Q: The target is a putative WD40-like family transcription factor from Rosa chinensis, with this sequence: MKGLLSNSSSLTDGSKFITVSSDKKGLIFDGKTAEKIGELSSKDSHKGSIYALSWSPDGKQILTVSADKSAKVWDICEDGNGKVN

The starting antibody Fv, numbered sequentially along its heavy (HC) and light (LC) chains, is: VH: EVQLQESGPSLVKPSQTLSLTCSVTGDSDIYYLYSWIRKFPGNKLEYMGYINFLGETYYHPSLKSRISITRDTSKNQYYLQLNSVTTEDTATYYCARDLEGYWGQGTSVTVSS VL: DIVLTQSPATLSVTPGDSVSLSCRASQSVGKYLHWYQQKSHESPRLLIKYARVLESGIPSRFSGSGSGTDFTLSINSVETEDFGMYFCQQYDELPFTFGGGTKLEIK

Predicted complex (target, then binder):
Amino acid sequence: MKGLLSNSSSLTDGSKFITVSSDKKGLIFDGKTAEKIGELSSKDSHKGSIYALSWSPDGKQILTVSADKSAKVWDICEDGNGKVN
Amino acid sequence: EVQLQESGPSLVKPSQTLSLTCSVTGDSDIYYLYSWIRKFPGNKLEYMGYINFLGETYYHPSLKSRISITRDTSKNQYYLQLNSVTTEDTATYYCARDLEGYWGQGTSVTVSS
Amino acid sequence: DIVLTQSPATLSVTPGDSVSLSCRASQSVGKYLHWYQQKSHESPRLLIKYARVLESGIPSRFSGSGSGTDFTLSINSVETEDFGMYFCQQYDELPFTFGGGTKLEIK
Repeated sequence: MKGLLSNSSSLTDGSKFITVSSDKKGLIFDGKTAEKIGELSSKDSHKGSIYALSWSPDGKQILTVSADKSAKVWDICEDGNGKVN
Repeated sequence: EVQLQESGPSLVKPSQTLSLTCSVTGDSDIYYLYSWIRKFPGNKLEYMGYINFLGETYYHPSLKSRISITRDTSKNQYYLQLNSVTTEDTATYYCARDLEGYWGQGTSVTVSS
Repeated sequence: DIVLTQSPATLSVTPGDSVSLSCRASQSVGKYLHWYQQKSHESPRLLIKYARVLESGIPSRFSGSGSGTDFTLSINSVETEDFGMYFCQQYDELPFTFGGGTKLEIK
């Protein structure tokens, strides 16, 4: 589909997945329906391409690693969105 | 601001096909799931189905033989087709982007001779 | 299908009263229970998602609680604009289903 997704990571139980859209947004989806349930805050977005995404085992955090030489840990809020820790 | 608007006929004869359009304005992002929900006389709500951002559909089992949900992402429009309607399909039809709380105003459809 | 049973069917109150509306699911839906308000001739308005997360723009007098099978929508000090229908919806298992509604009306 348009906005080609380049990287993704699924939570171990398949209940959620995160991917990076072509415009470098981190988008979080329901694993069954692919309904968008949240996104990583654009305020604190990386300044370069994200080349690695990983969920914490408990699904409460996401690690992103970027070509800008930084890594960020995002807390997943109750509303479904991620904000930088 | 994101707005959803249903359009289509208000009166359809039994055995015909009901066709409705949901026009979405105020957002060009394609990463959303759109649902069709209807409200029968007597305030009973039924979730009819969805189309997600991947173009995958889900249909309520009771409707699966006669429902089709499609889209045109270039027009940001979502379509409902319900074949072989009966008077039991008389309802107000809504399109929605459920988790964001965006619902259209609804369109009243009567199925009658 | 998961059946949602809302009670009471009608609740008559005076503005200023505090009320609780019940929604019971036929099987656990975890926290995947949302609350809508619908006034006459309007579309449904999302109030609460995930059982207790208040939607942006919804007055703080509304709150939700519960998980699993038993859920409550509370309105602290009902205002005249709050009269109308209230529906719960489960979002855990397809087909997603709605409760039959509670009508909140002026006494």

A: Every structure and binding effect described here is a computational prediction, not a measurement.

Q: What do HC Y31->D and HC N52->F do in the first step?

A: Predicted affinity is far lower, and no reliable pose emerges. In the starting design, HC Y31 in CDR-H1 hydrogen-bonds to the target's G3 backbone and rests against L5, S21, L27 and F29. HC N52 in CDR-H2 hydrogen-bonds to the target's T33 backbone. Aspartate brings charge to a largely hydrophobic patch, and phenylalanine's side chain cannot hydrogen-bond, so either could be responsible.

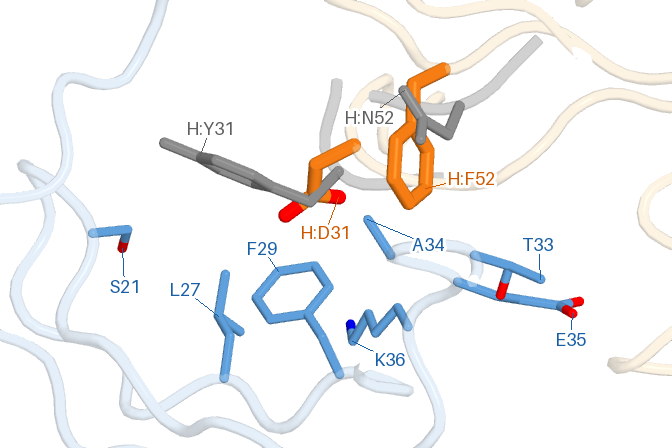
HC Y31->D and HC N52->F are overlaid on the starting pose near target L27, F29 and T33, with old side chains gray, new ones orange and target residues blue. In every panel, a dashed line is a polar contact in that particular model; some don't hold up in repeat predictions, and the text doesn't count them.

Q: What about HC L54->R, HC L99->N and LC Y32->L?

A: Predicted affinity is higher, making this the incumbent, the best design so far. In CDR-H2, HC R54 settles against target A34, which leucine only grazed. In CDR-H3, HC N99 keeps contact with target E35 but loses I37; a polar amide plausibly suits that acidic neighbor. LC position 32 has no steady target contact either way. Elsewhere, HC Y31 gains a backbone hydrogen bond with target K36. No single mutation can be credited.

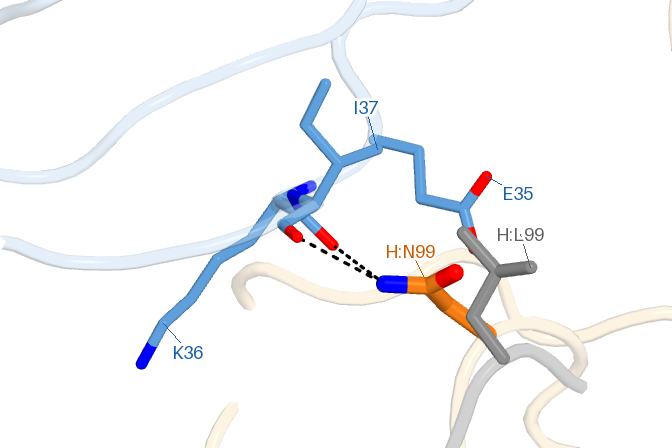
HC L99->N is shown with target E35, K36 and I37.

Q: And HC L33->Q, HC F53->Y and LC K31->L?

A: They leave predicted affinity much lower, with no dependable pose. In the incumbent, HC L33 lies against target T33 and E35, HC F53 meets F29 and A34, and LC K31 only brushes E78. Added polarity may spoil the HC packing, though the causes cannot be separated.

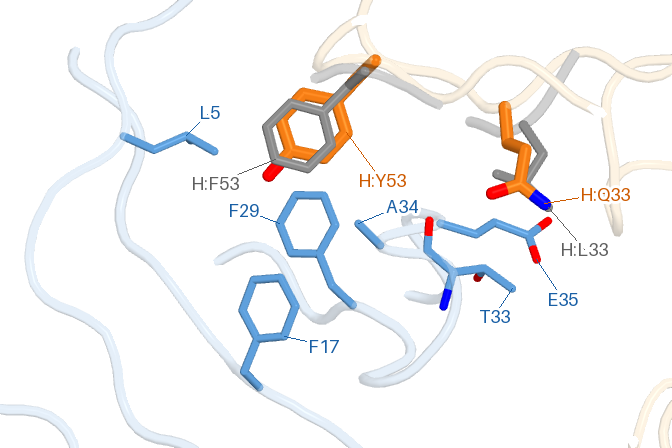
HC F53->Y and HC L33->Q are overlaid on the incumbent's pose near target F29, T33, A34 and E35.

Q: How does HC Y31->F fare alone?

A: Predicted affinity is essentially unchanged, so the incumbent stays. Phenylalanine loses the hydrogen bond to target G3 but packs against G3 and L5, while keeping L27, F29 and K36. The ring appears to matter more than the hydroxyl.

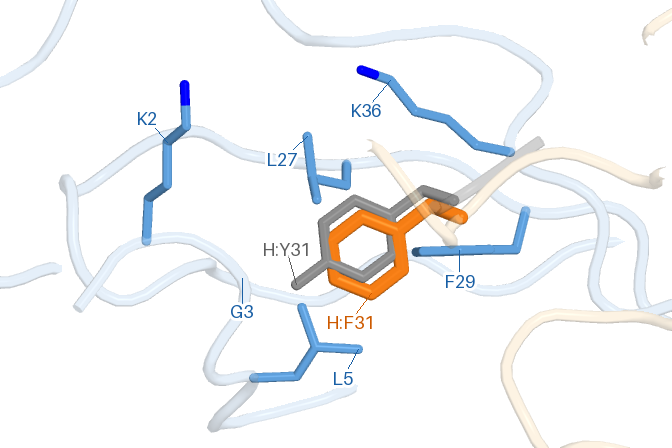
HC Y31->F is shown among target G3, L5, L27, F29 and K36.

Q: What follows from HC N99->Q?

A: Much lower predicted affinity. Glutamine still lies against target E35, but LC Y91 loses its packing with E35, and LC V53 with D79. The extra methylene may nudge the light chain out of place, though the contacts only partly explain so large a drop.

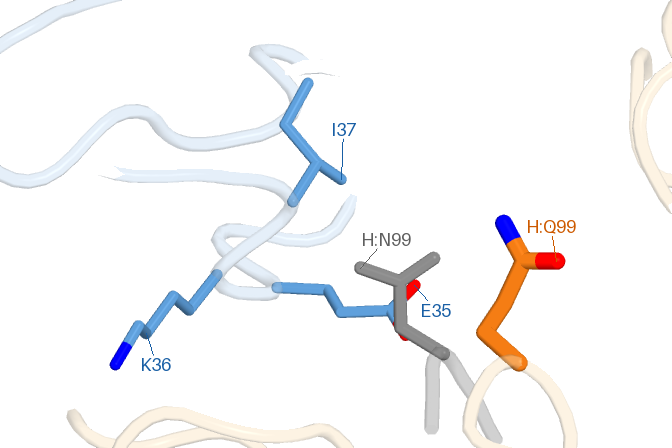
HC N99->Q appears beside target E35, K36 and I37.

Q: What about HC D29->E with HC Y31->T?

A: The pair makes predicted affinity far lower. The CDR-H1 salt bridge at position 29 shifts from target K36 to K2. Threonine keeps F29 and K36 but loses L27 and the G3 hydrogen bond. It may be too small to replace a ring, although the shifted bridge could also contribute.

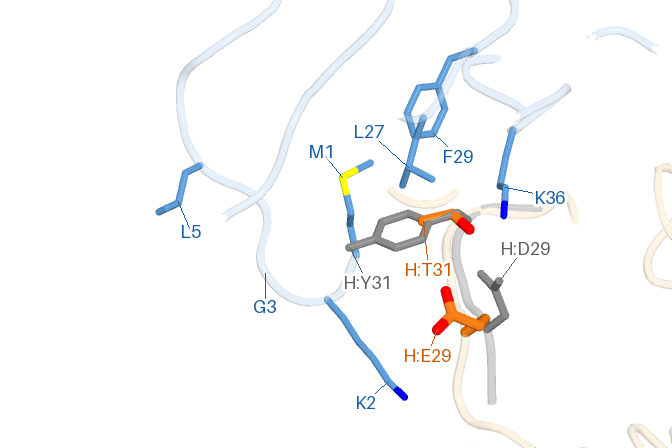
HC Y31->T and HC D29->E are shown with target K2, L27, F29 and K36.

Q: And HC S28->I, HC R54->I and LC F96->D?

A: Predicted affinity is sharply lower, and the pose is uncertain. Beforehand, HC S28 has no stable target contact, HC R54 rests on target A34, and LC F96 in CDR-L3 grazes T33. These modest contacts do not explain the loss; aspartate might disturb the junction between the antibody chains, where this CDR-L3 position typically sits.

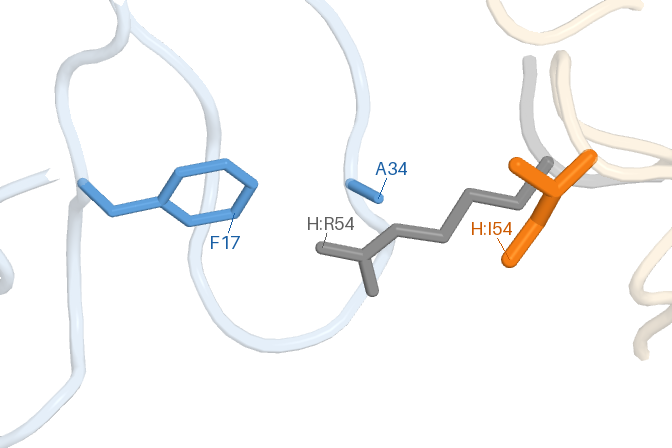
HC R54->I is overlaid on the incumbent's pose near target F17 and A34.

Q: What happens with HC N99->H and LC Y91->W?

A: Here predicted affinity is far lower. Histidine gains a hydrogen bond to target E35, but LC position 91 in CDR-L3, where tyrosine packed against and hydrogen-bonded to E35, loses steady contact. Two larger side chains may crowd this site.

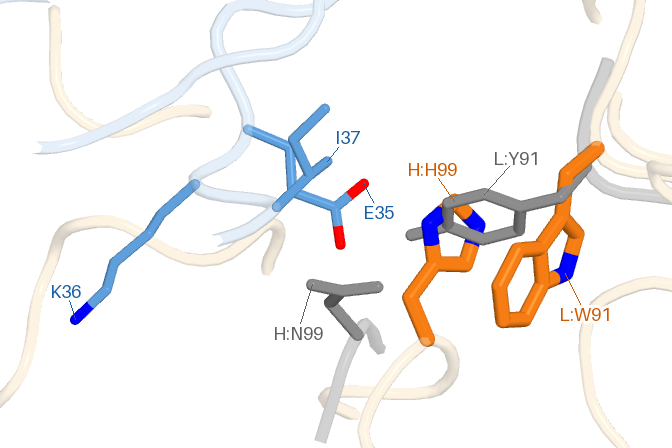
HC N99->H and LC Y91->W are shown around target E35, K36 and I37.

Q: How about HC Y32->L, LC R52->S and LC E93->L?

A: The result is much lower predicted affinity, without a trustworthy pose. In the incumbent, HC Y32 leans on target K36, LC R52 in CDR-L2 forms a salt bridge with E78, and LC E93 makes no lasting contact. Serine cannot supply that bridge, a plausible but unisolated cause.

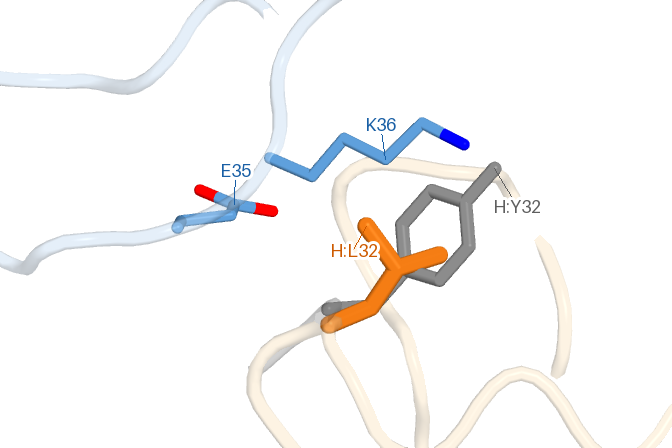
HC Y32->L is overlaid on the incumbent's pose near target E35 and K36.

Q: What does LC Y91->K do?

A: Predicted affinity is higher, and this becomes the incumbent. Lysine replaces tyrosine's hydrogen bond and packing with a salt bridge to target E35. HC D98 now lies close to E35 too, so the positive charge may also ease repulsion between the acids. With only one mutation in this step, the gain belongs to the lysine.

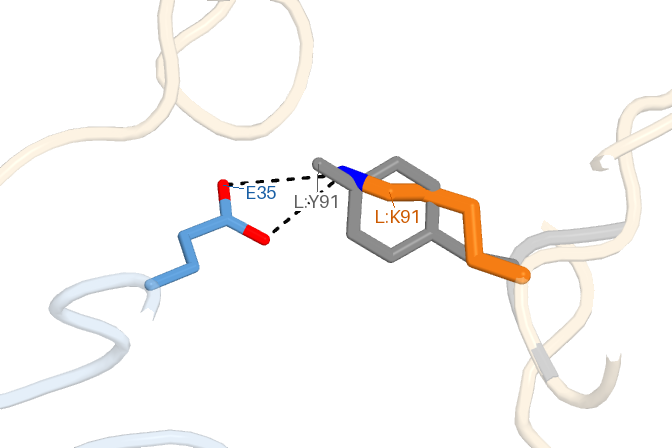
LC Y91->K is shown with target E35.

Q: And HC Y32->Q with LC F96->Y?

A: Together they give higher predicted affinity, and both carry forward. Yet HC Q32 only grazes target K36, and LC Y96 only grazes T33, where the previous rings packed. HC Y31 also loses a hydrogen bond to the target's K2 backbone. The contacts do not explain this gain.

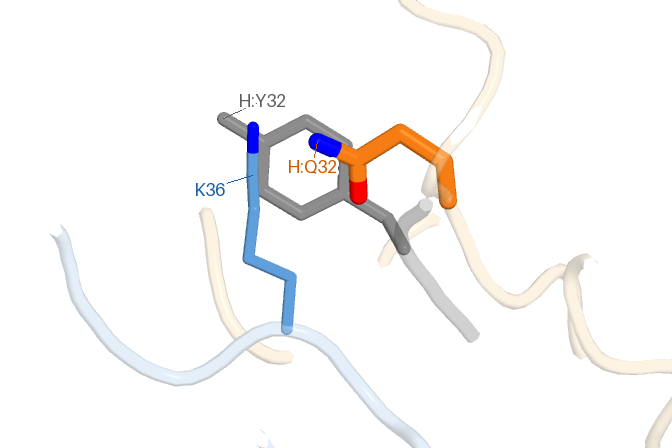
HC Y32->Q is shown beside target K36.

Q: What about HC Y31->E and LC R52->H?

A: Predicted affinity is lower. Glutamate still touches target L27 and F29 but loses L4, S21 and the G3 hydrogen bond. Histidine keeps a hydrogen bond to target E78 in place of the salt bridge. Both substitutes probably match their surroundings less well.

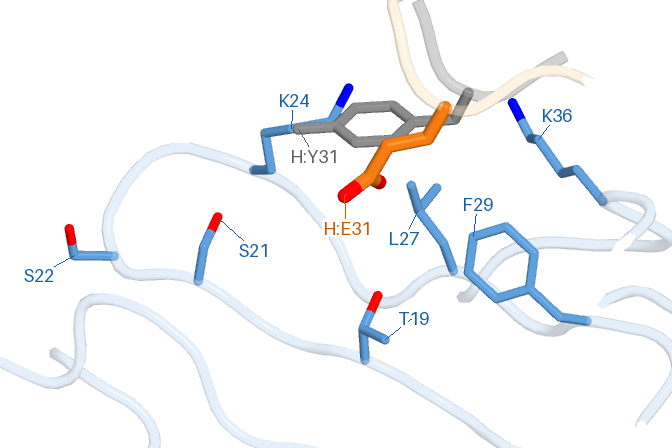
HC Y31->E is shown among target S21, L27 and F29.

Q: How do HC N52->L and HC F53->M fare?

A: No credible pose is found, and predicted affinity is far lower. Leucine cannot make asparagine's hydrogen bond to the target's T33 backbone, while flexible methionine replaces a ring seated against target L4, F29 and A34. Either could unsettle CDR-H2.

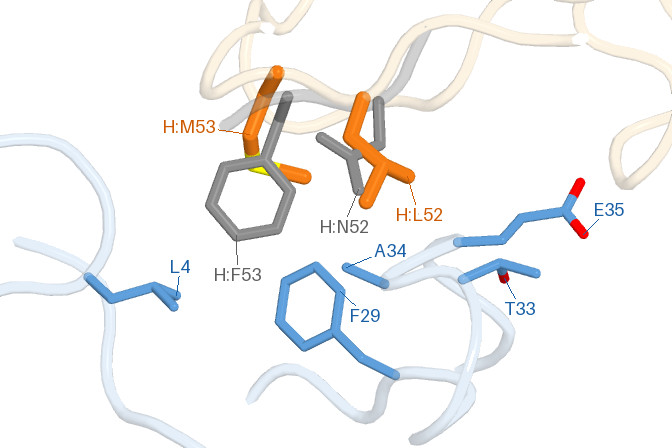
HC F53->M and HC N52->L are overlaid on the incumbent's pose near target L4, F29, T33 and A34.

Q: And HC N52->I with LC R52->Y?

A: Again, predicted affinity is much lower and the pose unresolved. The mutations remove the amide that bonds to target T33 and the charge that pairs with E78. Every hydrophobic replacement of HC N52 so far accompanies a large loss, though never as a lone mutation.

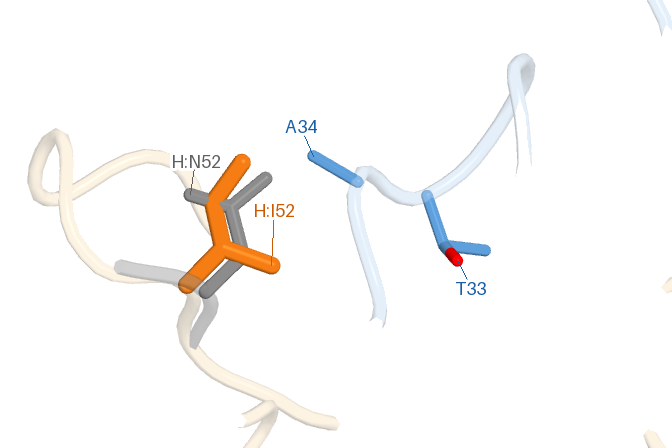
HC N52->I is overlaid on the incumbent's pose near target T33 and A34.

Q: What do HC D29->E, HC L33->K and LC V53->F do?

A: They yield far lower predicted affinity and no settled pose. In the incumbent, HC D29 bridges to target K36 near acidic E39, HC L33 packs against T33 and E35, and LC V53 against E78 and D79. All the replacements are larger, so crowding is possible, even though lysine might seem suited to E35.

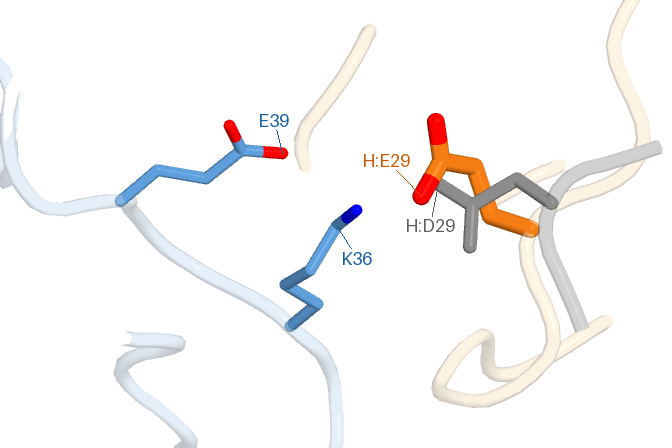
HC D29->E is overlaid on the incumbent's pose near target K36 and E39.

Q: What about HC Y50->L, LC D92->G and LC L94->I?

A: This combination has lower predicted affinity. HC L50 in CDR-H2 scarcely reaches target T33, which tyrosine packed against. In CDR-L3, LC I94 sits closer to target K32 and T33, and position 92 still has no steady contact. HC Y58 gains a hydrogen bond to the K32 backbone, but losing the ring, or loosening the loop with glycine, may outweigh these gains.

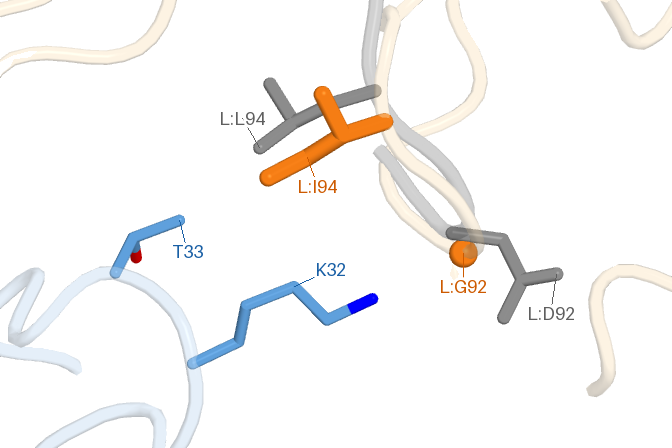
LC L94->I and LC D92->G are shown with target K32 and T33.

Q: And HC Q32->W with LC K91->D?

A: Predicted affinity is far lower, with no reliable pose. Aspartate puts a negative charge where lysine paired with target E35, making repulsion likely. Tryptophan also adds bulk where glutamine just brushed target K36, and may share the blame.

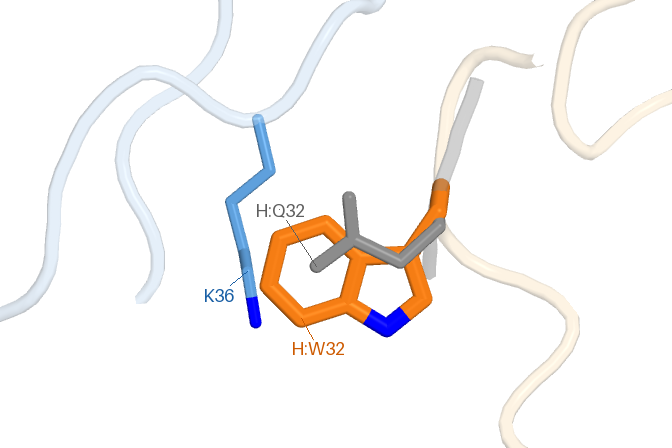
HC Q32->W is overlaid on the incumbent's pose near target K36.

Q: What does HC F53->W do?

A: Predicted affinity stays about level, and the incumbent remains. Tryptophan keeps target F29 and A34, trades L4 for L5 and hydrogen-bonds to the A34 backbone, while HC N52 loses its packing with A34. The larger ring seems to fit without net benefit.

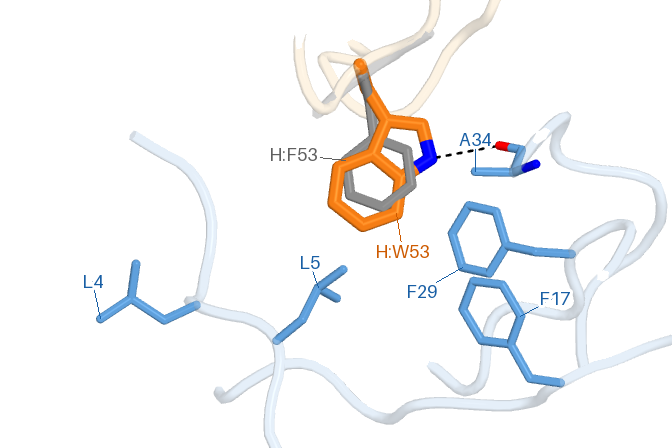
HC F53->W is shown among target L4, L5, F29 and A34.

Q: Which design is best overall?

A: The incumbent, carrying HC Y32->Q, L54->R and L99->N with LC Y32->L, Y91->K and F96->Y. Its predicted affinity is far higher than the starting design's, and its modelled interface is confident: VH: EVQLQESGPSLVKPSQTLSLTCSVTGDSDIYQLYSWIRKFPGNKLEYMGYINFRGETYYHPSLKSRISITRDTSKNQYYLQLNSVTTEDTATYYCARDNEGYWGQGTSVTVSS VL: DIVLTQSPATLSVTPGDSVSLSCRASQSVGKLLHWYQQKSHESPRLLIKYARVLESGIPSRFSGSGSGTDFTLSINSVETEDFGMYFCQQKDELPYTFGGGTKLEIK

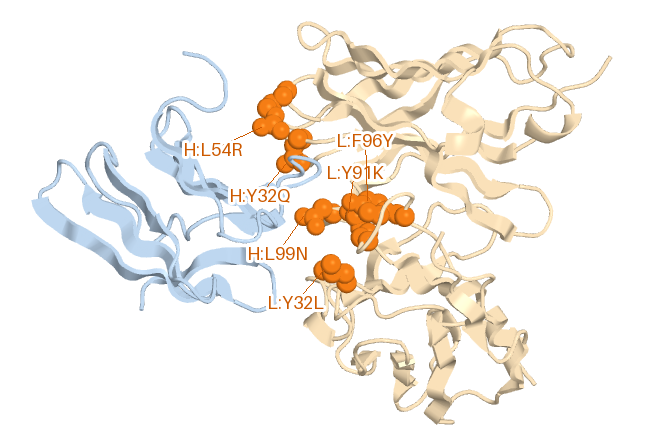
The final complex shows the target in pale blue, the binder in pale orange and side chains that differ from the start as orange spheres.

Q: What does this target want from a binder?

A: The predictions favor aromatic rings at HC 31 and 53, covering the hydrophobic patch around target L27 and F29. Tyrosine or phenylalanine serves at 31, and phenylalanine or tryptophan at 53.

Around target E35, they favor lysine at LC 91 and a compact asparagine at HC 99, where even glutamine is costly. On weaker evidence, from combined mutations, they favor keeping HC N52 for the target's T33 backbone, HC L33 and Y50 for packing against T33, HC D29 for K36, and LC R52 for E78.

The predictions argue against small or acidic side chains at HC 31, hydrophobic ones at HC 52, extra bulk at HC 99, and a negative charge at LC 91 facing target E35.